# Redesigning a minibinder against Cmr5

The target is the CRISPR type III-B/RAMP module-associated protein Cmr5 from Thomasclavelia.

Target sequence: MNKKNVNAYITTAYDALKDSSMVENNKLTDNYKAQISAFGASIIMGNVKTAIAYFCKNKDKEVIMKVIYKTLKKGSDLKKITGADLFNDVVNETYSKDDVLEAAIAIKLAMNLFEDVEQNRVDE

Starting minibinder, the first baseline: SKDELRYIRSGADLAIFFIKSAKEVGGEEEVADLLSDLLELIDELKKNPGSKKVIKQIIKTGSKIIKIIEKYGNKEVLKKLKEFLKVFQ

In silico complex, binder last:
């Protein structure tokens, strides 16, 4: 895993998150921080193809795969991509395990730029 | 506290403005490492909201990003970035 590559994805990851259903009114809509961390752990403890397939079977989790794909493939349209696109590009070796992990880490860092629903409720 | 949430929010808004500014001037690659540092510091501030040490590091990191963006000579962008950083302090 290469930190320079992670850092290069940050601005694209921010745009992908901002444009996704994971973010509404500048707020993360669920516990997506925990879910992106679980995805990263699934890759490390298992393999990237299985982790992607598992996340694609749940529509609430599939959006995470779409945001990763948009982060990797700059200029792609979230409305036109699916989790299967990420899976296929990993199977055909367009993107490596490290590419997927680096994008996921950049996304997790960029999530810090949005409000957290739990944080707002606790302080009020 | 409300002041602690304001600093967290201000830090996030500052980072968003740095991202937009770097894209506008074409400086994304040069500031990428510092943007990563800034995002990590914002994460740390969320975990330790009253940390003056983290706040000082956010200001230092922001100042370094501004110095890089200055090279591109976009006066309007630079003015807005300096105003955002001052509000955070």
């Amino acid at each position: 895993m290469n930190k320079k590559n992670v850092n290069a994805y940050i601005t694209t990851a921010y745009d992908a998150l901002k444009d996704s259903s994971m973010v509404e009114n500048n707020k993360l809509t669920d516990n997506y921080k925990a879910q992106i961390s679980a995805f990263g752990a699934s890759i490390i403890m298992g393999n990237v193809k299985t982790a992607i397939a598992y996340f694609c079977k749940n529509k609430d989790k599939e959006v995470i795969m779409k945001v990763i794909y948009k982060t990797l493939k700059k200029g792609s349209d979230l409305k036109k991509i699916t989790g299967a696109d990420l899976f296929n590009d990993v199977v055909n070796e367009t993107y490596s395990k490290d590419d997927v992990l680096e994008a996921a880490i950049a996304i997790k860092l960029a999530m810090n730029l949005f409000e957290d629903v739990e944080q707002n409720r606790v302080d009020e | 506290s409300k002041d602690e949430l304001r600093y967290i929010r201000s830090g996030a808004d500052l980072a968003i403005f740095f991202i937009k500014s770097a894209k506008e001037v074409g400086g994304e690659e040069e500031v990428a490492d510092l943007l990563s540092d800034l995002l990590e510091l914002i994460d740390e501030l969320k975990k330790n909201p009253g940390s003056k040490k983290v706040i000082k590091q956010i200001i230092k990191t922001g100042s370094k990003i501004i110095k890089i963006i200055e090279k591109y000579g976009n006066k309007e962008v630079l003015k807005k970035l300096k105003e955002f950083l001052k509000v955070f302090q």

Every structure and every binding outcome described here was computed, not measured in an experiment.

## 1. Ile8→Gln / Glu40→Val

Ile8, in the binder's first helix, had no lasting contact with the target. Glu40, in the second helix, formed a salt bridge with the target's Lys3. The candidate ranked far lower than the baseline, so neither change was kept. Gln8 still touched nothing, Val40 only grazed the target's Leu109, and the hydrogen bond from binder Ser36 to Lys3 disappeared. Valine has no charge to offer a lysine, which probably contributed.

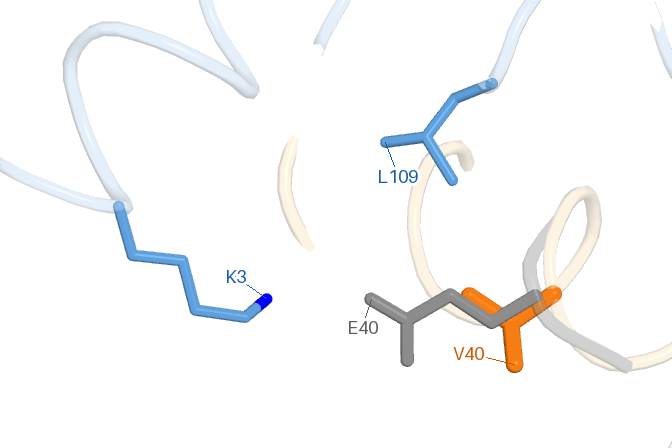
Close-up of Glu40→Val near target residues Lys3 and Leu109, with the old side chain gray, the new one orange and the target blue. In every panel, a dashed line is a polar contact in that particular model; the description keeps to bonds found in a majority of the models.

## 2. Ser36→Gln / Asp43→Ile

Both residues sat in helix 2. Ser36 hydrogen-bonded to the target's Lys3 and Asn7 and packed against Asn7. Asp43 formed a salt bridge with Lys33 and lay against Asn112. This candidate scored far below the baseline, which stayed in place. The model gave no reliable placement, so new contacts cannot be read. Isoleucine could not have kept Asp43's charge pairing, a likely part of the problem.

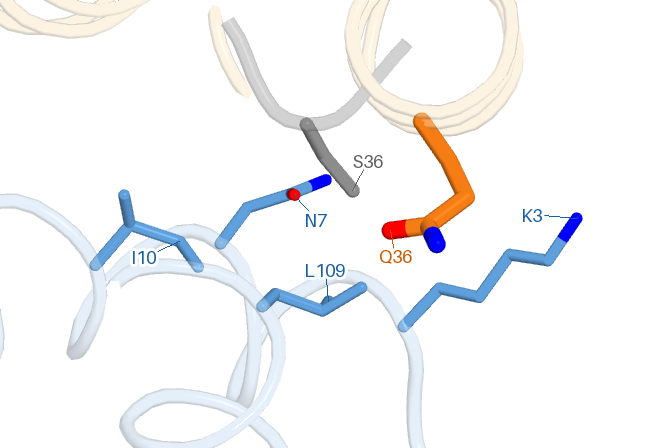
Close-up of Ser36→Gln, with target residues Lys3, Asn7, Ile10 and Leu109.

## 3. Ala12→Glu / Glu28→Phe

Ala12, in helix 1, packed against the target's Leu113. Glu28, in helix 2, hydrogen-bonded to Thr11. Together the changes were predicted to weaken binding severely, and the baseline stood. Again no trustworthy pose emerged. One plausible reason is that Glu12 would bring a full charge to a spot beside greasy Leu113.

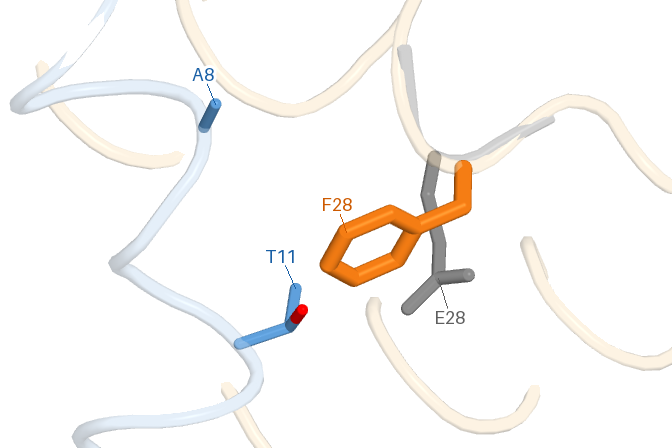
Close-up of Glu28→Phe laid onto the earlier design's pose, with target residues Ala8 and Thr11.

## 4. Glu40→Ala / Asp43→Asn

These helix 2 acids each held a target lysine: Glu40 paired with Lys3, and Asp43 with Lys33 while also packing on Asn112. The candidate underperformed in silico by a wide margin and was dropped. Asn43 still lay against Asn112, but Ala40 reached nothing, and Ser36 again lost its hydrogen bond to Lys3. Losing two opposite-charge pairs at once is the likeliest explanation, though their shares cannot be separated.

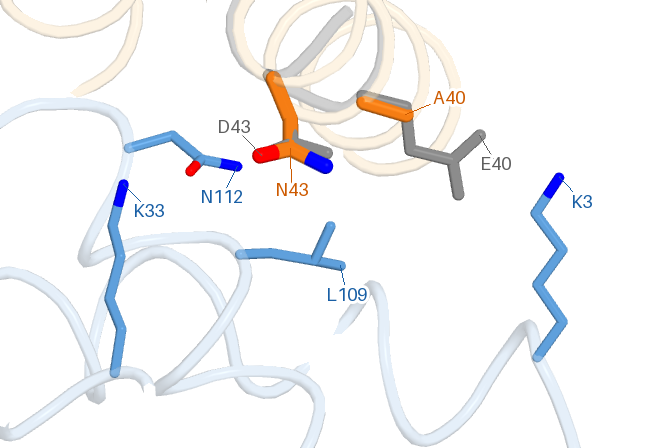
Close-up of Asp43→Asn and Glu40→Ala, with target residues Lys3, Lys33, Leu109 and Asn112.

## 5. Ser1→Lys / Asp33→Glu

Ser1, at the binder's start, lightly brushed the target's Asp123. Asp33, in helix 2, packed against Lys4, formed a salt bridge with it and hydrogen-bonded to Asn7. The pair of changes was predicted to impair binding greatly, leaving the baseline as it was. Lys1 made no lasting contact and Glu33 only skimmed Asn7. Yet binder Glu29 picked up a salt bridge with Lys4, and Leu35 packed on Ile10. The contacts therefore do not fully explain so large a drop.

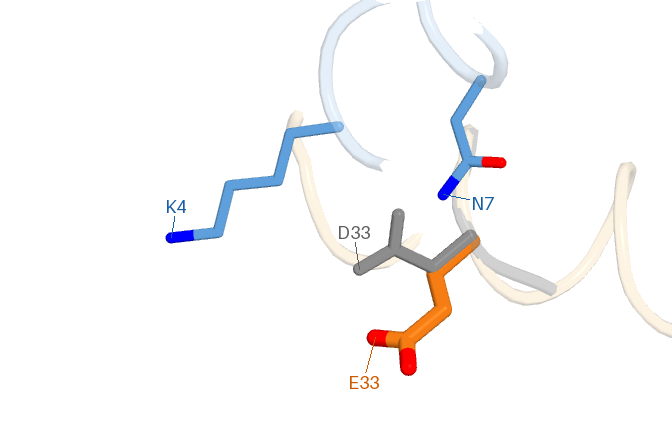
Close-up of Asp33→Glu, with target residues Lys4 and Asn7.

## 6. Ser1→Val / Ala12→Tyr / Ala32→Arg / Glu40→Arg

Ser1 touched Asp123 lightly, Ala12 packed on Leu113, Ala32 in helix 2 packed on Asn7, and Glu40 held Lys3 by a salt bridge. The candidate ranked far below the baseline, and none of its changes went forward. No dependable pose was found. Arg40 would set a positive charge against positive Lys3, a probable penalty, but four simultaneous changes leave the blame shared.

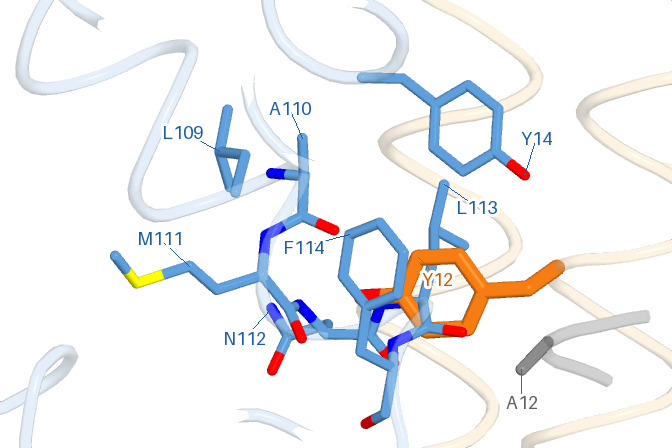
Close-up of Ala12→Tyr laid onto the earlier design's pose, with target residues Tyr14 and Leu109 through Phe114.

## 7. Ile19→Glu / Lys46→Glu

Ile19, in helix 1, packed against the target's Thr11 and Tyr14. Lys46, in helix 2, packed on Asn112 and used its side chain to hydrogen-bond to the backbone of Asn112 and Phe114, despite lying near like-charged Lys33. Computed binding fell sharply against the baseline, which was retained. The complex could not be placed with confidence. A charged Glu19 would probably suit Tyr14's aromatic ring less well than isoleucine did.

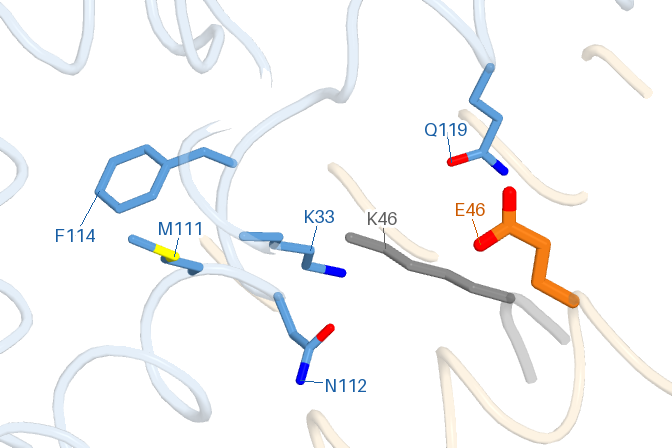
Close-up of Lys46→Glu laid onto the earlier design's pose, with target residues Lys33, Met111, Asn112, Phe114 and Gln119.

## 8. Ile19→Met / Lys23→Pro / Asp33→Asn / Leu39→Phe

Ile19 packed on Thr11 and Tyr14, and Lys23, also in helix 1, formed a salt bridge with the target's Asp15. In helix 2, Asp33 engaged Lys4 and Asn7, while Leu39 packed among Ile10, Leu109 and Leu113. The candidate scored far below the baseline and was set aside. Its pose was too uncertain to interpret. Proline would remove Lys23's charge and tends to disrupt helices, so it is a suspect, though not an isolated one.

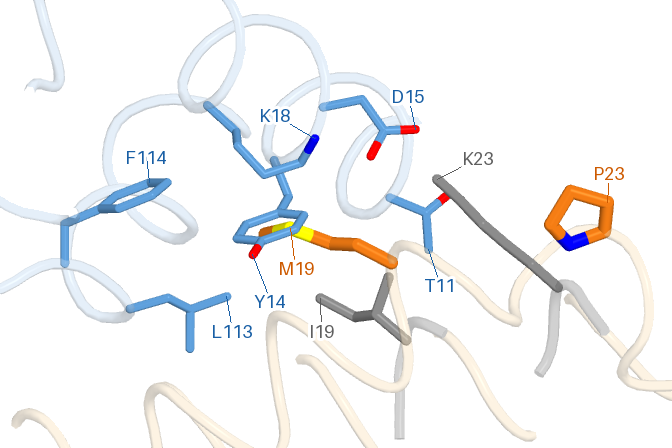
Close-up of Ile19→Met and Lys23→Pro laid onto the earlier design's pose, with target residues Thr11, Tyr14, Asp15, Lys18, Leu113 and Phe114.

## 9. Ser1→Thr / Leu39→Ile / Ile42→Val / Asp43→Ser

Ser1 brushed Asp123. In helix 2, Leu39 packed on Ile10, Leu109 and Leu113, Ile42 lightly touched Asn112 and Leu113, and Asp43 paired with Lys33 and packed on Asn112. This candidate ranked lower than the baseline, a clear loss but not a drastic one, and nothing was carried over. Ile39 kept the two leucines but lost Ile10, Val42 just reached Asn112, and Ser43 kept Asn112 without the salt bridge. Thr1 touched nothing steadily, while Ala15 gained packing on Leu113. Thinner nonpolar contact and a lost charge pair may both have mattered.

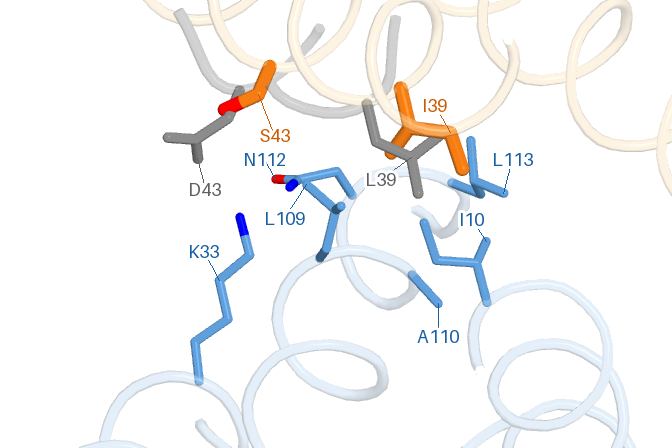
Close-up of Leu39→Ile and Asp43→Ser, with target residues Ile10, Lys33, Leu109, Ala110, Asn112 and Leu113.

## 10. Ala12→Gln / Asp33→Glu / Asp43→Gly / Val87→Glu

Ala12 packed on Leu113, Asp33 engaged Lys4 and Asn7, and Asp43 paired with Lys33 and packed on Asn112. Val87, in helix 4, had no steady target contact. The candidate outperformed the baseline in silico, and all four changes became part of the new baseline. Gln12 kept Leu113 and added side-chain hydrogen bonds to Gln119 and to the backbone of Asn112. Lys46 gained a salt bridge with Asp116, Ala15 packed on Leu113, and Glu40 on Leu109. Glu33 and Gly43 kept only faint contacts, and Glu87 had none. Glutamine's uncharged polar group plausibly helped, but the four effects were not separated.

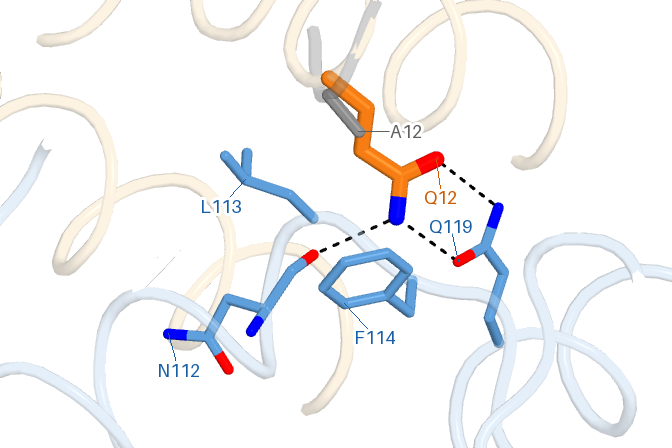
Close-up of Ala12→Gln, with target residues Asn112, Leu113, Phe114 and Gln119.

## 11. Ser36→Trp / Lys46→Asn

In the new baseline, Ser36 hydrogen-bonded to Asn7 and packed on Ile10. Lys46 formed a salt bridge with Asp116, hydrogen-bonded to the backbone of Asn112 and Phe114, and packed on Asn112 and Gln119. The two changes were predicted to weaken binding drastically, and the baseline held. Trp36 spread over Lys3, Val6, Asn7, Ile105 and Leu109, but Asn46 merely grazed its neighbors, and Ala15 and Glu40 lost their packing. The added bulk evidently did not compensate, perhaps because asparagine lacks the charge to pair with Asp116.

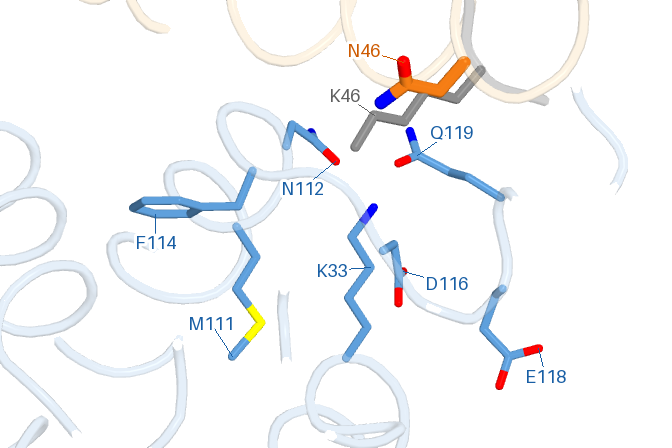
Close-up of Lys46→Asn, with target residues Lys33, Met111, Asn112, Phe114, Asp116, Glu118 and Gln119.

## 12. Phe17→Leu / Ala22→Leu

Both positions lay in helix 1, and neither side chain had a steady target contact. The candidate was predicted to improve binding over the baseline, so both leucines were carried forward. They still did not touch the target. Elsewhere, the backbone of Lys2 hydrogen-bonded to Asp123, Leu39 added packing on Ala110, and Lys46 again lay near Lys33. Any benefit was presumably indirect, perhaps through packing within the binder, but the contacts do not establish this.

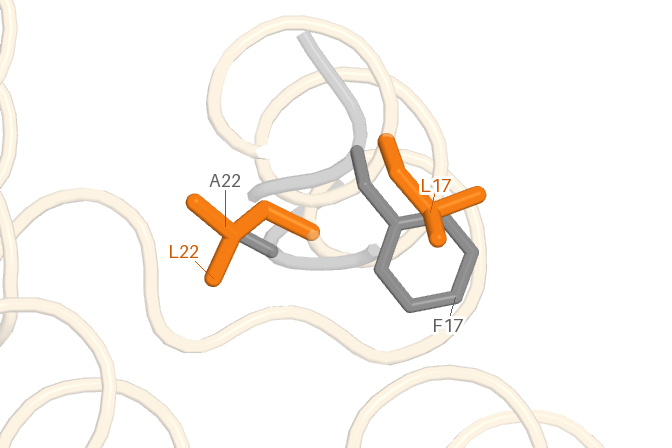
Close-up of Phe17→Leu and Ala22→Leu, where no target residue is close enough to be drawn.

## 13. Glu4→Trp / Ile16→Met / Leu39→Asp / Gly43→Asn

In helix 1, Glu4 lightly touched Val122 and Ile16 packed on Tyr14 and Leu113. In helix 2, Leu39 packed on Ile10, Leu109, Ala110 and Leu113, with its backbone hydrogen-bonded to Asn112, and Gly43 grazed Asn112. The candidate fell far short of the baseline in predicted binding and was not adopted. The model offered no secure pose. Putting charged Asp39 into that greasy pocket is a likely fault.

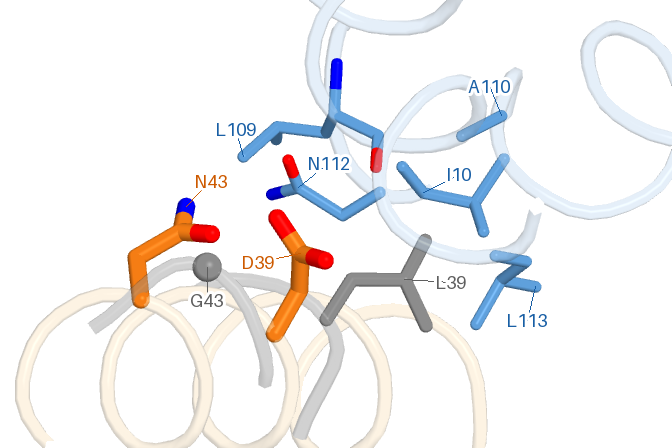
Close-up of Leu39→Asp and Gly43→Asn laid onto the earlier design's pose, with target residues Ile10, Leu109, Ala110, Asn112 and Leu113.

## 14. Leu35→Ile / Leu39→Glu / Glu40→Tyr / Lys46→Leu

All four sat in helix 2. Leu35 packed on Ile10, Leu39 filled the same nonpolar patch as before, and Glu40 packed on Leu109. Lys46 paired with Asp116, hydrogen-bonded to Gln119 and the backbone of Asn112 and Phe114, and packed on Asn112, Glu118 and Gln119. Against the baseline, the candidate ranked far lower and was rejected. No pose could be trusted. Glu39 would bring charge among nonpolar residues, while Leu46 would forfeit it beside Asp116; either could hurt.

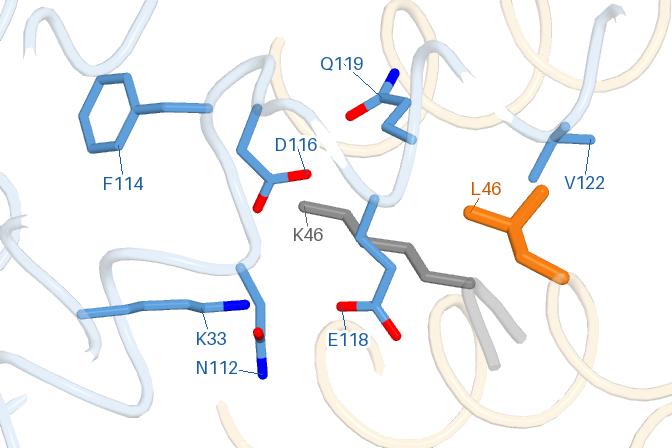
Close-up of Lys46→Leu laid onto the earlier design's pose, with target residues Lys33, Asn112, Phe114, Asp116, Glu118, Gln119 and Val122.

## 15. Ser36→Ala / Ile66→Lys

Ser36 hydrogen-bonded to Asn7 and packed on Asn7 and Ile10. Ile66, in helix 3, had no steady target contact. The candidate was predicted to impair binding severely, so the baseline remained. Ala36 only skimmed Asn7 and Ile10, and Lys66 touched nothing. Glu29 gained packing on Lys4, but the backbone hydrogen bonds of Ser1 to Val122 and Lys2 to Asp123 vanished, as did Leu5's packing on Gln119. Alanine's lack of a hydroxyl probably explains part of this, not the distant losses.

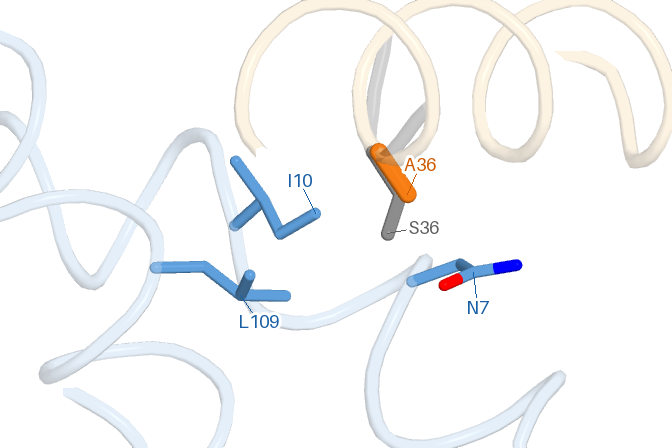
Close-up of Ser36→Ala, with target residues Asn7, Ile10 and Leu109.

## 16. Leu5→Gly / Ile8→Val / Ala15→Pro / Lys46→Phe

In helix 1, Leu5 packed on Gln119 and Asp123, Ile8 on Gln119 and Val122, and Ala15 on Leu113. Lys46 held its network around Asp116, Asn112, Phe114 and Gln119. This candidate underperformed the baseline heavily in silico, and its changes were discarded. Its binding pose was unresolved. Phe46 could not replace lysine's charge, and Pro15 might disturb the helix, but the causes remain entangled.

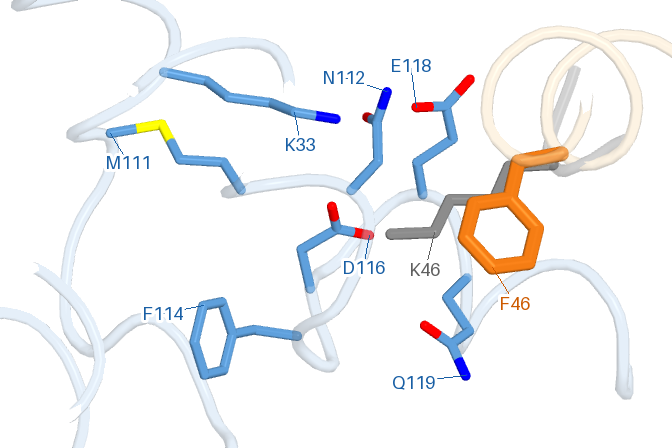
Close-up of Lys46→Phe laid onto the earlier design's pose, with target residues Lys33, Met111, Asn112, Phe114, Asp116, Glu118 and Gln119.

## 17. Lys20→Pro / Glu76→Lys

Lys20, in helix 1, and Glu76, in helix 4, had no steady target contacts. The candidate scored far below the baseline, which did not change. Neither new residue touched the target. Lys23 packed on Thr11 and Glu29 engaged Lys4, but the backbone bonds from Ser1 and Lys2 were lost, along with Ile8's packing on Gln119. Proline's poor fit within a helix may have disturbed the binder, although Glu76→Lys was not tested apart.

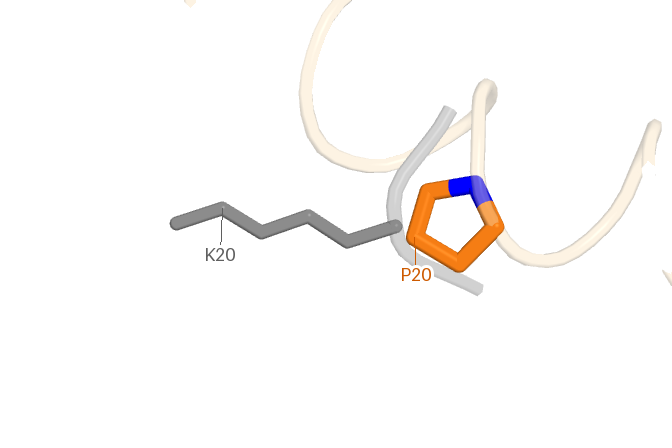
Close-up of Lys20→Pro, where no target residue is close enough to be drawn.

## 18. Arg9→Met / Lys23→Tyr

Both helix 1 residues formed salt bridges: Arg9 with the target's Glu115, and Lys23 with Asp15. The changes were predicted to weaken binding by a large margin, and the baseline was kept. The resulting pose was not reliable. Neither replacement carries the positive charge that paired with these acids, which is the simplest explanation.

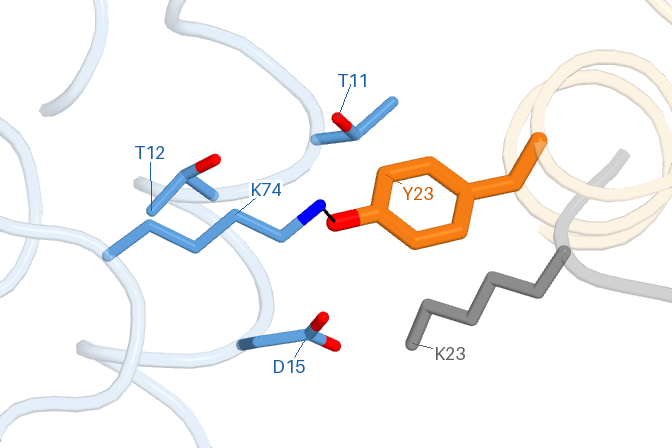
Close-up of Lys23→Tyr, with target residues Thr11, Thr12, Asp15 and Lys74.

## 19. Leu5→Lys / Val54→Ile

Leu5 packed on Gln119 and Asp123, while Val54, in helix 3, had no steady target contact. The candidate ranked below the baseline, by a moderate rather than extreme margin, and was not adopted. Lys5 found no lasting contact, and Ile54 made none. Glu29 gained a salt bridge with Lys4, but the backbone bonds from Ser1 and Lys2 disappeared, as did Ile8's packing on Gln119. Replacing a nonpolar side chain with a charged one probably cost the packing at position 5.

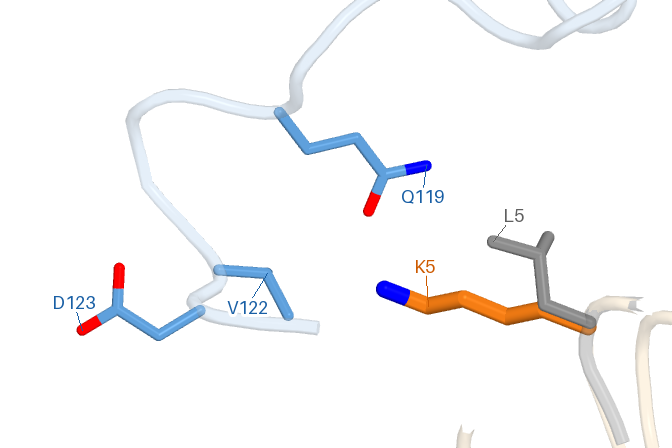
Close-up of Leu5→Lys, with target residues Gln119, Val122 and Asp123.

## The final design

The overall best was the baseline established by candidate 12, carrying Gln12, Leu17, Leu22, Glu33, Gly43 and Glu87. It was predicted to bind better than the starting design.

Final sequence: SKDELRYIRSGQDLAILFIKSLKEVGGEEEVAELLSDLLELIGELKKNPGSKKVIKQIIKTGSKIIKIIEKYGNKEVLKKLKEFLKEFQ

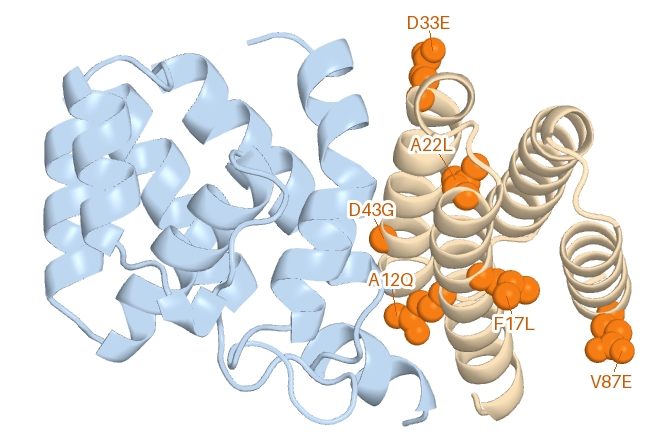
The whole final complex, with the target pale blue, the binder pale orange and the side chains that differ from the start shown as orange spheres.

## What this target wants from a binder

The predictions favor a nonpolar stripe flanked by well-placed charges. Leu39 is central, meeting Ile10, Leu109, Ala110 and Leu113. Isoleucine there accompanied a moderate loss, while phenylalanine, aspartate and glutamate accompanied large ones, always alongside other changes. Ile16 and Ile19 supply nonpolar contact near Tyr14, and Leu5 and Ile8 do so near Gln119.

Position 46 favors lysine, which can pair with Asp116 and hydrogen-bond nearby. Glutamate, asparagine, leucine and phenylalanine all appeared in much weaker candidates, though never alone. Arg9 and Lys23 suit the acids Glu115 and Asp15. Position 12 appears to favor uncharged, polar glutamine over glutamate or tyrosine, and position 36 favors small, polar serine over glutamine, tryptophan or alanine, again with partner changes clouding the evidence.

Salt bridges to the target's lysines deserve more caution. Losing those from Glu40 and Asp43 together accompanied a large drop, yet the better candidate 10 gave up those from Asp33 and Asp43. Their value seems to depend on context.

The predictions advise against placing charge in the nonpolar stripe, removing Lys46, or putting proline within helix 1. They also suggest watching the binder's first residues: the backbone bonds from Ser1 and Lys2 were missing from every weaker variant of the final design whose pose could be read. Finally, residues that never touch the target can still matter, as the changes at positions 17 and 22 showed.